Q: The target is a nitroreductase family deazaflavin-dependent oxidoreductase from Actinomycetes.

Target sequence: METATPTARMTPKDRRATAIMRWVGPVHTALLRAVRGRAMWRFRGGDVVLLTHTGRRSGRQYTVPLLHLRDGEDVLVAASNGGVDAEPQWWLNLQDSPYAEIEIRGERRAVVAEAVPDAEHDELWQRFRAIGGMYDKYQAGVRRRITLVRLRPYRAR

Starting minibinder: QDDEDMTLEQAIEKLIILIEAYAAIAPIYEAVRRVTREAEASGEASEDELDDLENFENFLQQLLQEFAFEIEATYNLVQEKAAEAQ

Predicted complex (target, then binder):
């Protein structure tokens, strides 16, 4: 009785999940393309970076838009997760595989990610707070200290 | 500096556009969040499916955060411009 083919094992719930999954990719791609094409993404506090990172489960590439700050050749981003008391997926993925690509205003660069050390955190956090008051709200909403992440230029061999 | 040079009417128009974009994306995010939690709880989703769902949920969440930030900034600009027009 348990020798079902993959097709025969699909329940109505499995078909709904499969159908939803088919639309996730195309919708994600369409929204990302819209984000890339909008000049209005140039926000007052800083430019949006498109961070492409490797999924820790699948090995697939995923892209997320983040506000960023420049620090010389480095890029700083905040793992704020909108004030949710859990680390964002992009930071979990970078902890597994720190090599990534960023795109700022259409220019792509390879980077390596590292957490900002405790000694530097407070000074750099003040720079994020200066972008907007939402960062204070995010920090107040979580028990964790929001991790700041440095994206450093990386030259592959 | 484009925001600094905006008229009151232009700032209001920008604010409306941002709020409409947020309102269009927010229900998509809520639906994806719900499906993601269900897939995680079921134990039946593949690793690839979980990754796709979780990372798309995270993408939408970040996108809404960026819109929320810009809405707040533009709202403050509208208030500044309205005070100047008095």
């Amino acid at each position: 009785m348990e020798t079902a083919t993959p097709t025969a094992r699909m329940t109505p719930k499995d078909r709904r999940a499969t159908a939803i999954m088919r639309w996730v990719g195309p919708v994600h791609t369409a929204l990302l393309r819209a984000v890339r094409g909008r000049a209005m993404w140039r926000f007052r506090g800083g430019d949006v970076v498109l961070l492409t990172h490797t999924g820790r489960r699948s090995g697939r590439q995923y892209t997320v838009p983040l506000l960023h700050l420049r620090d010389g050749e480095d890029v700083l981003v905040a793992a704020s997760n909108g004030g949710v008391d859990a680390e964002p997926q992009w930071w979990l993925n970078l902890q597994d595989s720190p090599y990534a690509e960023i795109e700022i205003r259409g220019e792509r660069r390879a980077v390596v990610a590292e957490a900002v050390p405790d000694a530097e955190h407070d000074e750099l956090w003040q720079r994020f707070r200066a972008i907007g008051g939402m960062y204070d709200k995010y920090q107040a909403g979580v028990r964790r200290r929001i991790t700041l992440v440095r994206l450093r230029p990386y030259r592959a061999r | 500096q484009d925001d600094e040079d905006m008229t009151l009417e232009q700032a209001i128009e920008k604010l409306i556009i941002l709020i409409e974009a947020y309102a269009a994306i927010a229900p998509i995010y809520e639906a994806v969040r719900r499906v993601t939690r269900e897939a995680e709880a079921s134990g039946e989703a593949s690793e690839d499916e979980l990754d796709d769902l979780e990372n798309f949920e995270n993408f939408l969440q970040q996108l809404l955060q960026e819109f929320a930030f810009e809405i707040e900034a533009t709202y403050n600009l509208v208030q500044e411009k309205a005070a100047e027009a008095q």

How does this design sit?

A: Its second helix runs along the target, with an acidic stretch by target Arg57 and Arg60, a middle against Val24, His28 and Pro65, and a later stretch near Phe43. All structures and effects here are computed rather than measured, each effect coming from a comparison of predicted interfaces.

Q: The first trial changes binder glutamate 54 to aspartate and phenylalanine 56 to isoleucine. What happens?

A: The glutamate pairs with target Arg57, and the ring lies against Val24, Val27 and His28. The predicted effect is negative. Aspartate keeps the salt bridge, while isoleucine loses Val27. Shorter side chains may fit less well together, but neither mutation can be blamed alone.

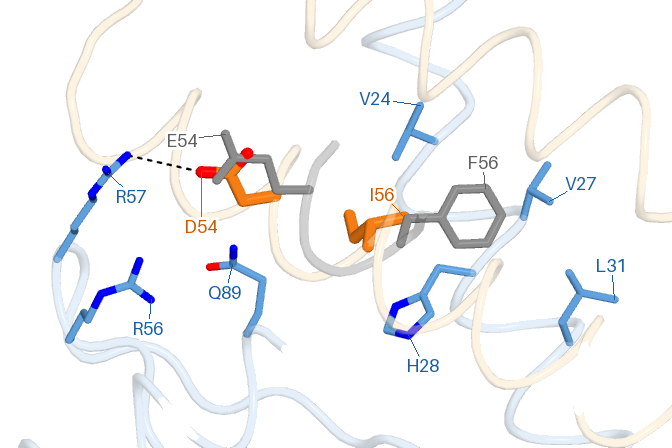
Phenylalanine 56 to isoleucine and glutamate 54 to aspartate near target Val24 and Arg57, with old side chains gray, new ones orange and target residues blue. These views use one predicted model apiece and draw its polar contacts as dashes; the text counts only contacts that most of the models share.

Q: What about glutamate 54 to arginine with glutamate 70 to arginine?

A: These meet target Arg57 and Phe43, respectively. Predicted binding is essentially unchanged. Binder Arg54 faces a like charge, while Arg70 adds packing and a backbone hydrogen bond with target Trp41, so a loss and a gain may cancel.

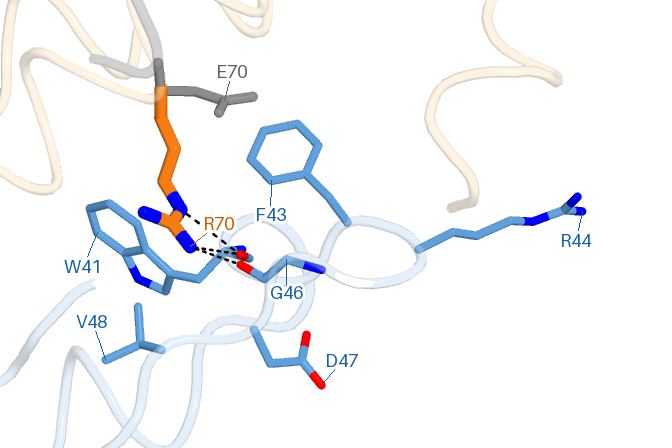
Glutamate 70 to arginine near target Trp41 and Phe43.

Q: And glutamate 54 to arginine with valine 35 to isoleucine?

A: The glutamate pairs with target Arg57, and the first-helix valine touches Ile20. This combination is predicted to weaken binding. Isoleucine keeps its contact, so repulsion between the arginines, now uncompensated, is a plausible cause.

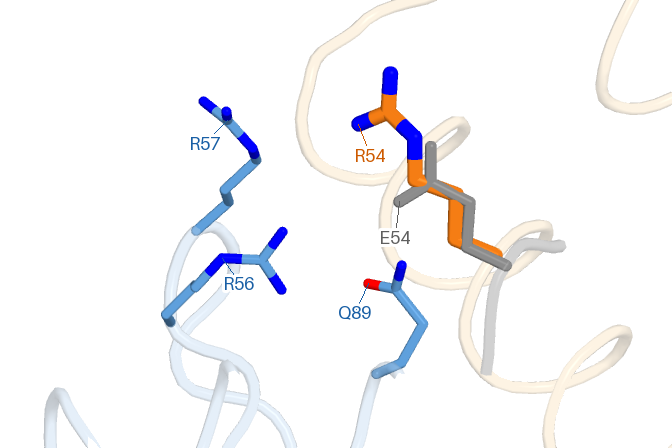
Glutamate 54 to arginine near target Arg56, Arg57 and Gln89.

Q: How do asparagine 58 to isoleucine and phenylalanine 59 to methionine fare?

A: The asparagine hydrogen-bonds to the target backbone at Gln89 and Trp90; the ring nestles among His28, Leu31, Leu32 and Pro65. The pair is predicted to be strongly deleterious. The variant cannot be placed reliably, so its contacts are unknown, though losing both an amide and a ring could explain the result.

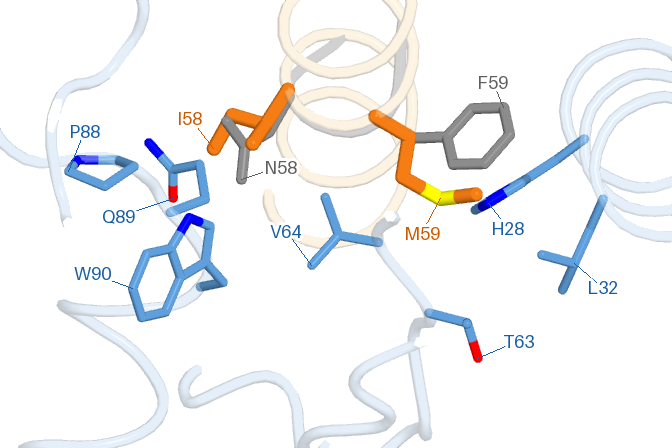
Asparagine 58 to isoleucine and phenylalanine 59 to methionine, overlaid on the earlier pose near target His28 and Trp90.

Q: What of leucine 53 to glutamate with phenylalanine 67 to tyrosine?

A: The leucine rests on target Met21, and the phenylalanine has no regular partner. Predicted binding is reduced. Tyrosine reaches target Trp41, while glutamate stays against Met21, where a charge probably suits the nonpolar surface poorly.

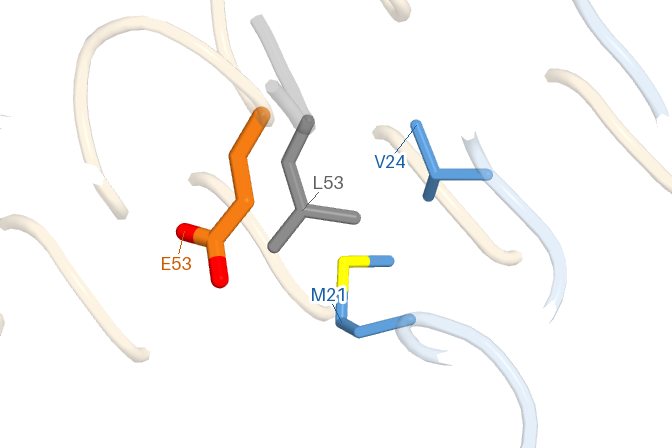
Leucine 53 to glutamate near target Met21 and Val24.

Q: And leucine 53 to tyrosine with alanine 68 to valine?

A: Of the old residues, only the leucine meets the target, at Met21. The change is predicted to be neutral, so the start remains the working design. Tyrosine's ring apparently covers Met21 adequately, and valine makes no lasting contact.

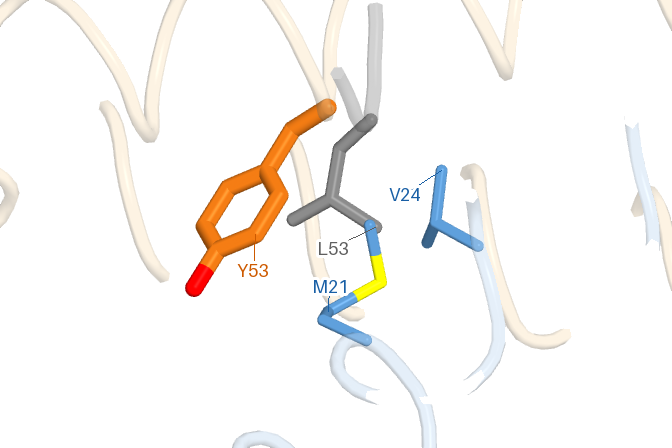
Leucine 53 to tyrosine near target Met21 and Val24.

Q: What comes of phenylalanine 67 to tyrosine with glutamate 70 to tryptophan?

A: The phenylalanine is unengaged, and the glutamate lies on target Phe43. These mutations are predicted to strengthen binding, and both enter the working design. Tryptophan covers target Phe43 and Val48, while tyrosine grazes Arg38. A broad ring likely suits that hydrophobic patch better than a carboxylate, though its contribution is not isolated.

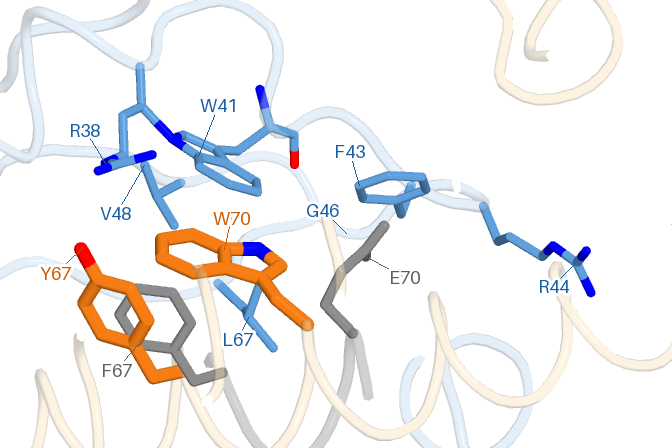
Glutamate 70 to tryptophan and phenylalanine 67 to tyrosine near target Arg38, Phe43 and Val48.

Q: How about aspartate 51 to tyrosine with glutamate 54 to threonine?

A: The aspartate hydrogen-bonds to the target loop at Arg57 and Ser58, and the glutamate pairs with Arg57. The predicted effect is strongly negative. The binder sits differently, with tyrosine against target Tyr62 and Gln89 and threonine disengaged. The two acids probably help hold it against that loop.

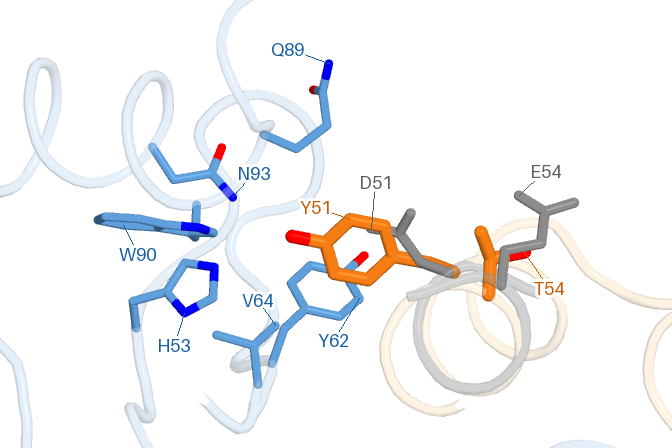
Aspartate 51 to tyrosine and glutamate 54 to threonine near target Tyr62 and Gln89, with the old binder overlaid on the new pose.

Q: And leucine 50 to glutamate with glutamine 62 to isoleucine?

A: The leucine leans on target Arg57, the glutamine on Leu66 and Trp90. This is predicted to destabilize the complex. Glutamate forms a salt bridge with Arg57, and isoleucine meets Phe43, Pro65, Leu66 and Leu67. Those contacts look favorable, but the binder has shifted, perhaps into a poorer overall fit.

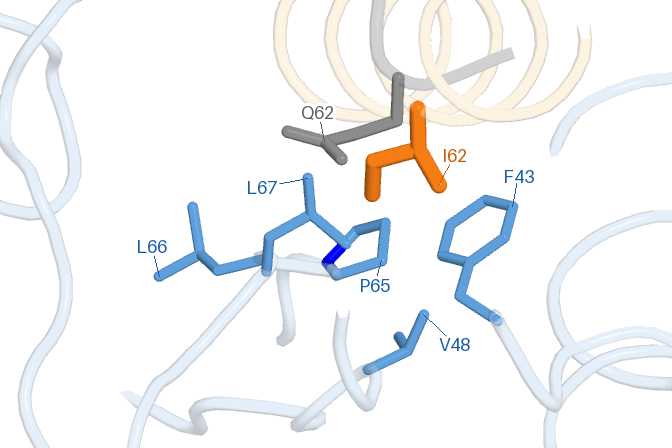
Glutamine 62 to isoleucine near target Phe43 and Leu66, with the old binder overlaid on the new pose.

Q: What about aspartate 3 to glutamate with asparagine 58 to leucine?

A: The aspartate, in a binder loop, contacts target Phe43 and Arg44; the asparagine bonds to Trp90's backbone. Predicted binding is sharply reduced. Glutamate retains a salt bridge to Arg44, whereas leucine touches Gln89 and Trp90 without the hydrogen bond. Both trials replacing this asparagine fare badly, suggesting its amide matters.

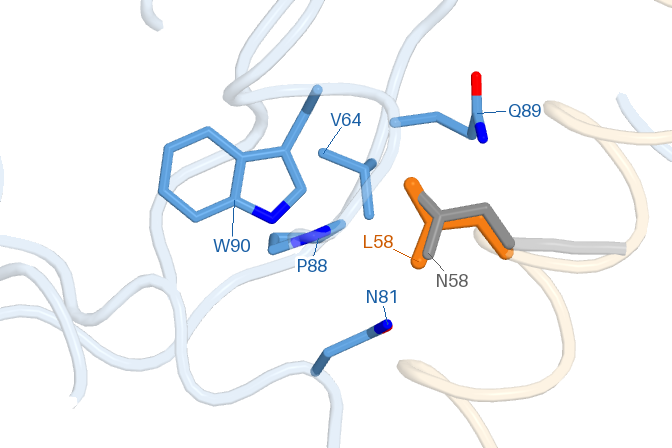
Asparagine 58 to leucine near target Gln89 and Trp90.

Q: What follows from isoleucine 17 to asparagine and asparagine 55 to tyrosine?

A: The isoleucine just brushes target Arg38, while binder Asn55 lies against target Tyr62 and hydrogen-bonds to Asn93. Together they are predicted to weaken binding greatly. Position 17 loses contact, and tyrosine bonds to target Thr63's backbone instead. The site may need a small polar residue.

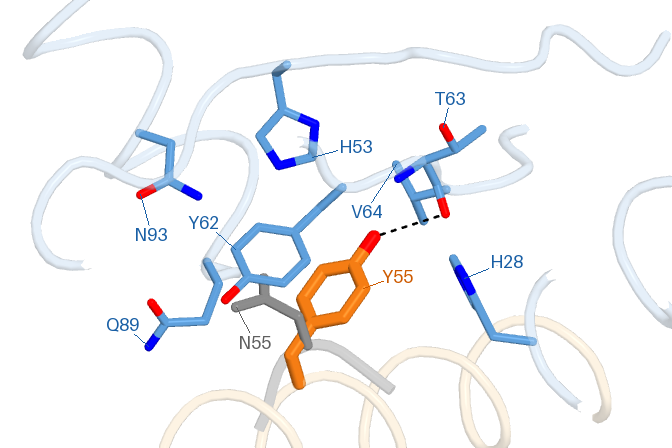
Asparagine 55 to tyrosine near target Tyr62, Thr63 and Asn93.

Q: And isoleucine 25 to valine with aspartate 52 to tryptophan?

A: The isoleucine skims target Leu31; the aspartate touches Met21, pairs with Arg60 and hydrogen-bonds to Tyr62. This is predicted to be highly deleterious. Valine still skims Leu31, but tryptophan trades those partners for Val24. The lost polar bonds are the likely cost.

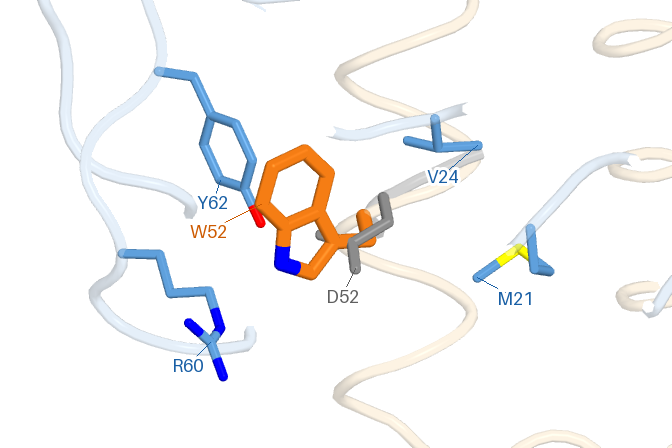
Aspartate 52 to tryptophan near target Val24, Arg60 and Tyr62.

Q: How do glutamate 66 to valine and alanine 73 to glycine fare?

A: The glutamate lies along the target strand from Pro65 to Leu67, bonding to its backbone, and the alanine touches Phe43. The predicted effect is positive, and the working design takes both. Valine rests on Pro65, glycine hardly reaches the target, and binder Lys14 and Leu18 now meet target Met40. Removing a charge from hydrophobic surroundings may outweigh the lost bond, although either mutation could be responsible.

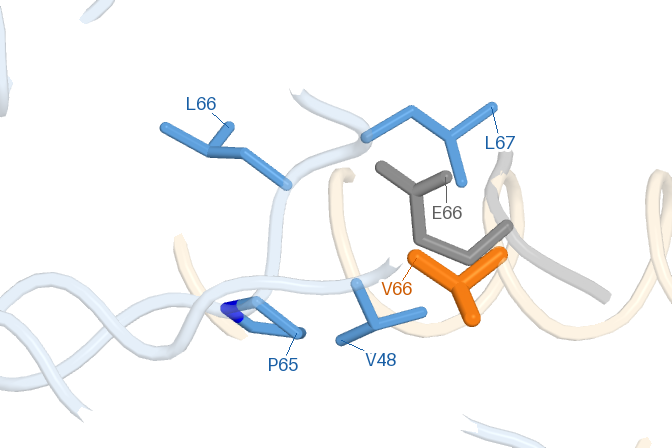
Glutamate 66 to valine near target Pro65, Leu66 and Leu67.

Q: What of glutamine 61 to serine with glutamine 65 to tyrosine?

A: The glutamines hydrogen-bond to the target backbone at Asn81 and Gly82. Predicted binding is about the same. Serine only grazes Asn81, and tyrosine Tyr138, so those bonds appear dispensable.

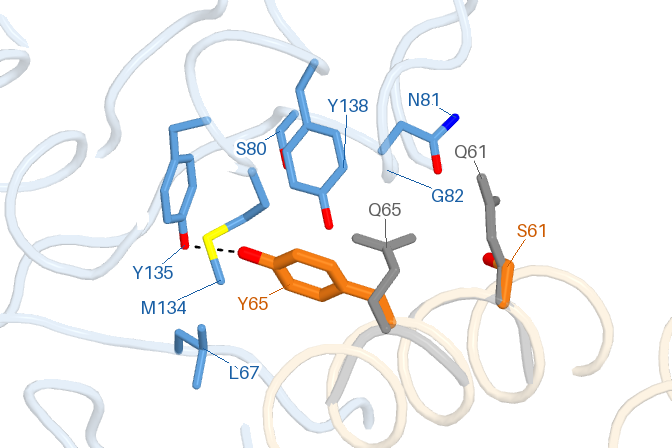
Glutamine 61 to serine and glutamine 65 to tyrosine near target Asn81, Gly82 and Tyr138.

Q: And aspartate 3 to leucine with phenylalanine 56 to valine?

A: The aspartate now has no consistent partner, and the ring spans target Val24, Val27 and His28. The predicted effect is neutral. Valine loses Val27 while leucine finds Phe43, so either the ring is not essential or the new contact compensates.

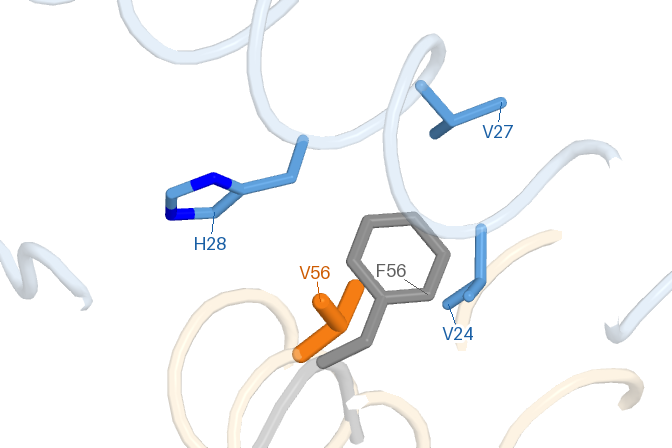
Phenylalanine 56 to valine near target Val24, Val27 and His28.

Q: What about isoleucine 17 to lysine with glutamate 47 to glutamine?

A: The isoleucine lightly touches target Arg38, and the glutamate pairs with Arg57. This leaves predicted binding largely unchanged. Lysine finds no partner, while glutamine hydrogen-bonds to Arg57, seemingly an adequate substitute for the salt bridge.

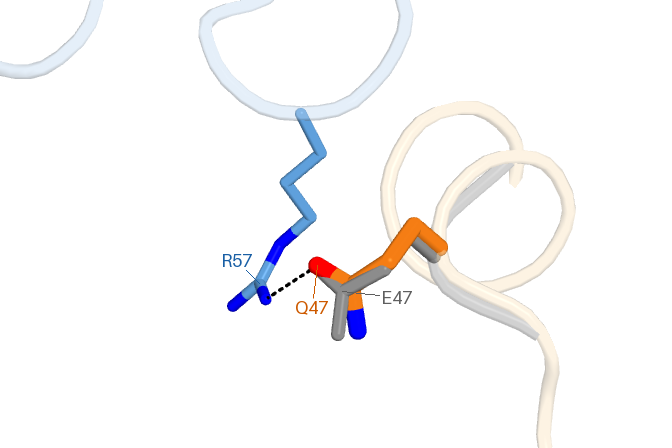
Glutamate 47 to glutamine near target Arg57.

Q: How about aspartate 48 to histidine with glutamine 62 to lysine?

A: The aspartate forms a salt bridge with target Arg60, and the glutamine sits on Pro65 and Leu66. The pair is predicted to destabilize the complex. Histidine leaves Arg60 for Ser58; lysine keeps the packing and bonds to Ser80's backbone. The lost salt bridge may be responsible, or the charge added beside a hydrophobic strand.

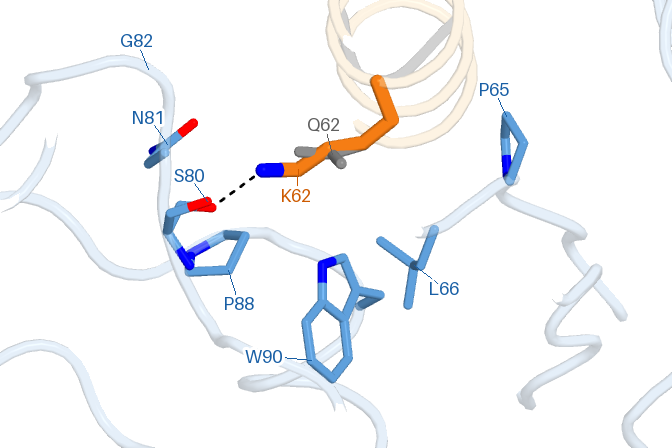
Glutamine 62 to lysine near target Pro65, Leu66 and Ser80.

Q: And glutamine 61 to threonine with leucine 63 to phenylalanine?

A: The glutamine bonds to target Asn81, and the leucine contacts Leu31 and Pro65. These are predicted to be neutral. Threonine scarcely reaches Asn81, and phenylalanine swaps Pro65 for target Val35, probably an even hydrophobic trade.

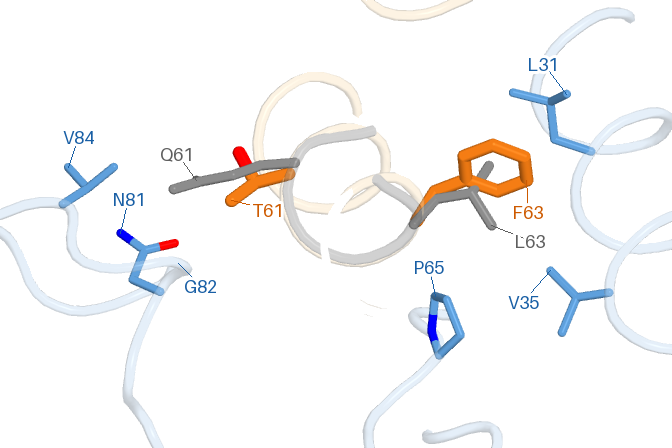
Leucine 63 to phenylalanine and glutamine 61 to threonine near target Leu31, Val35 and Asn81.

Q: Which design is best overall?

A: The working design carrying glutamate 66 to valine, phenylalanine 67 to tyrosine, glutamate 70 to tryptophan and alanine 73 to glycine. Predicted binding is greatly improved over the start, and the interface is modelled with confidence.

Its sequence: QDDEDMTLEQAIEKLIILIEAYAAIAPIYEAVRRVTREAEASGEASEDELDDLENFENFLQQLLQVYAFWIEGTYNLVQEKAAEAQ

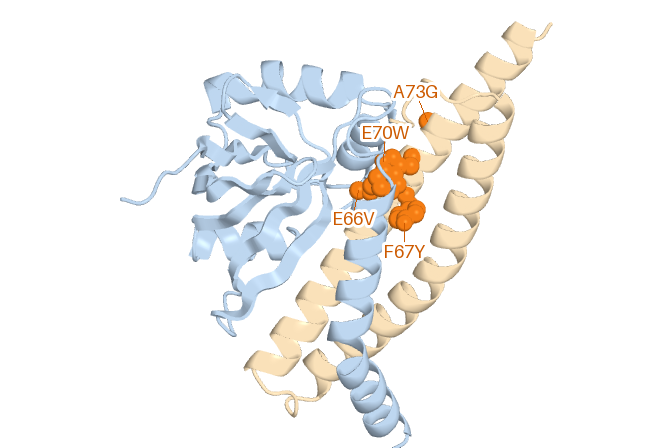
The whole final complex, with the target pale blue, the binder pale orange and side chains that differ from the start as orange spheres.

Q: So what does this target want from a binder?

A: Paired mutations leave individual roles inferred, but the predictions favor a helix with a polar stretch followed by a more hydrophobic one. Binder Asp48, Asp51, Asp52 and Glu54 supply acids for the target's Arg57 to Arg60 loop, and binder Asn55 and Asn58 supply compact amides for target Asn93 and Trp90. Farther along, they favor keeping binder Phe59 against target Leu31 and Leu32, a small nonpolar residue at 66 alongside glycine at 73, and aromatics at 67 and 70 facing target Arg38, Met40 and Phe43. Binder positions 47, 61, 63 and 65 look tolerant. The predictions disfavor bulky or hydrophobic replacements at 51, 52, 55 and 58, an acid at 53, and probably an uncompensated positive charge beside target Arg57.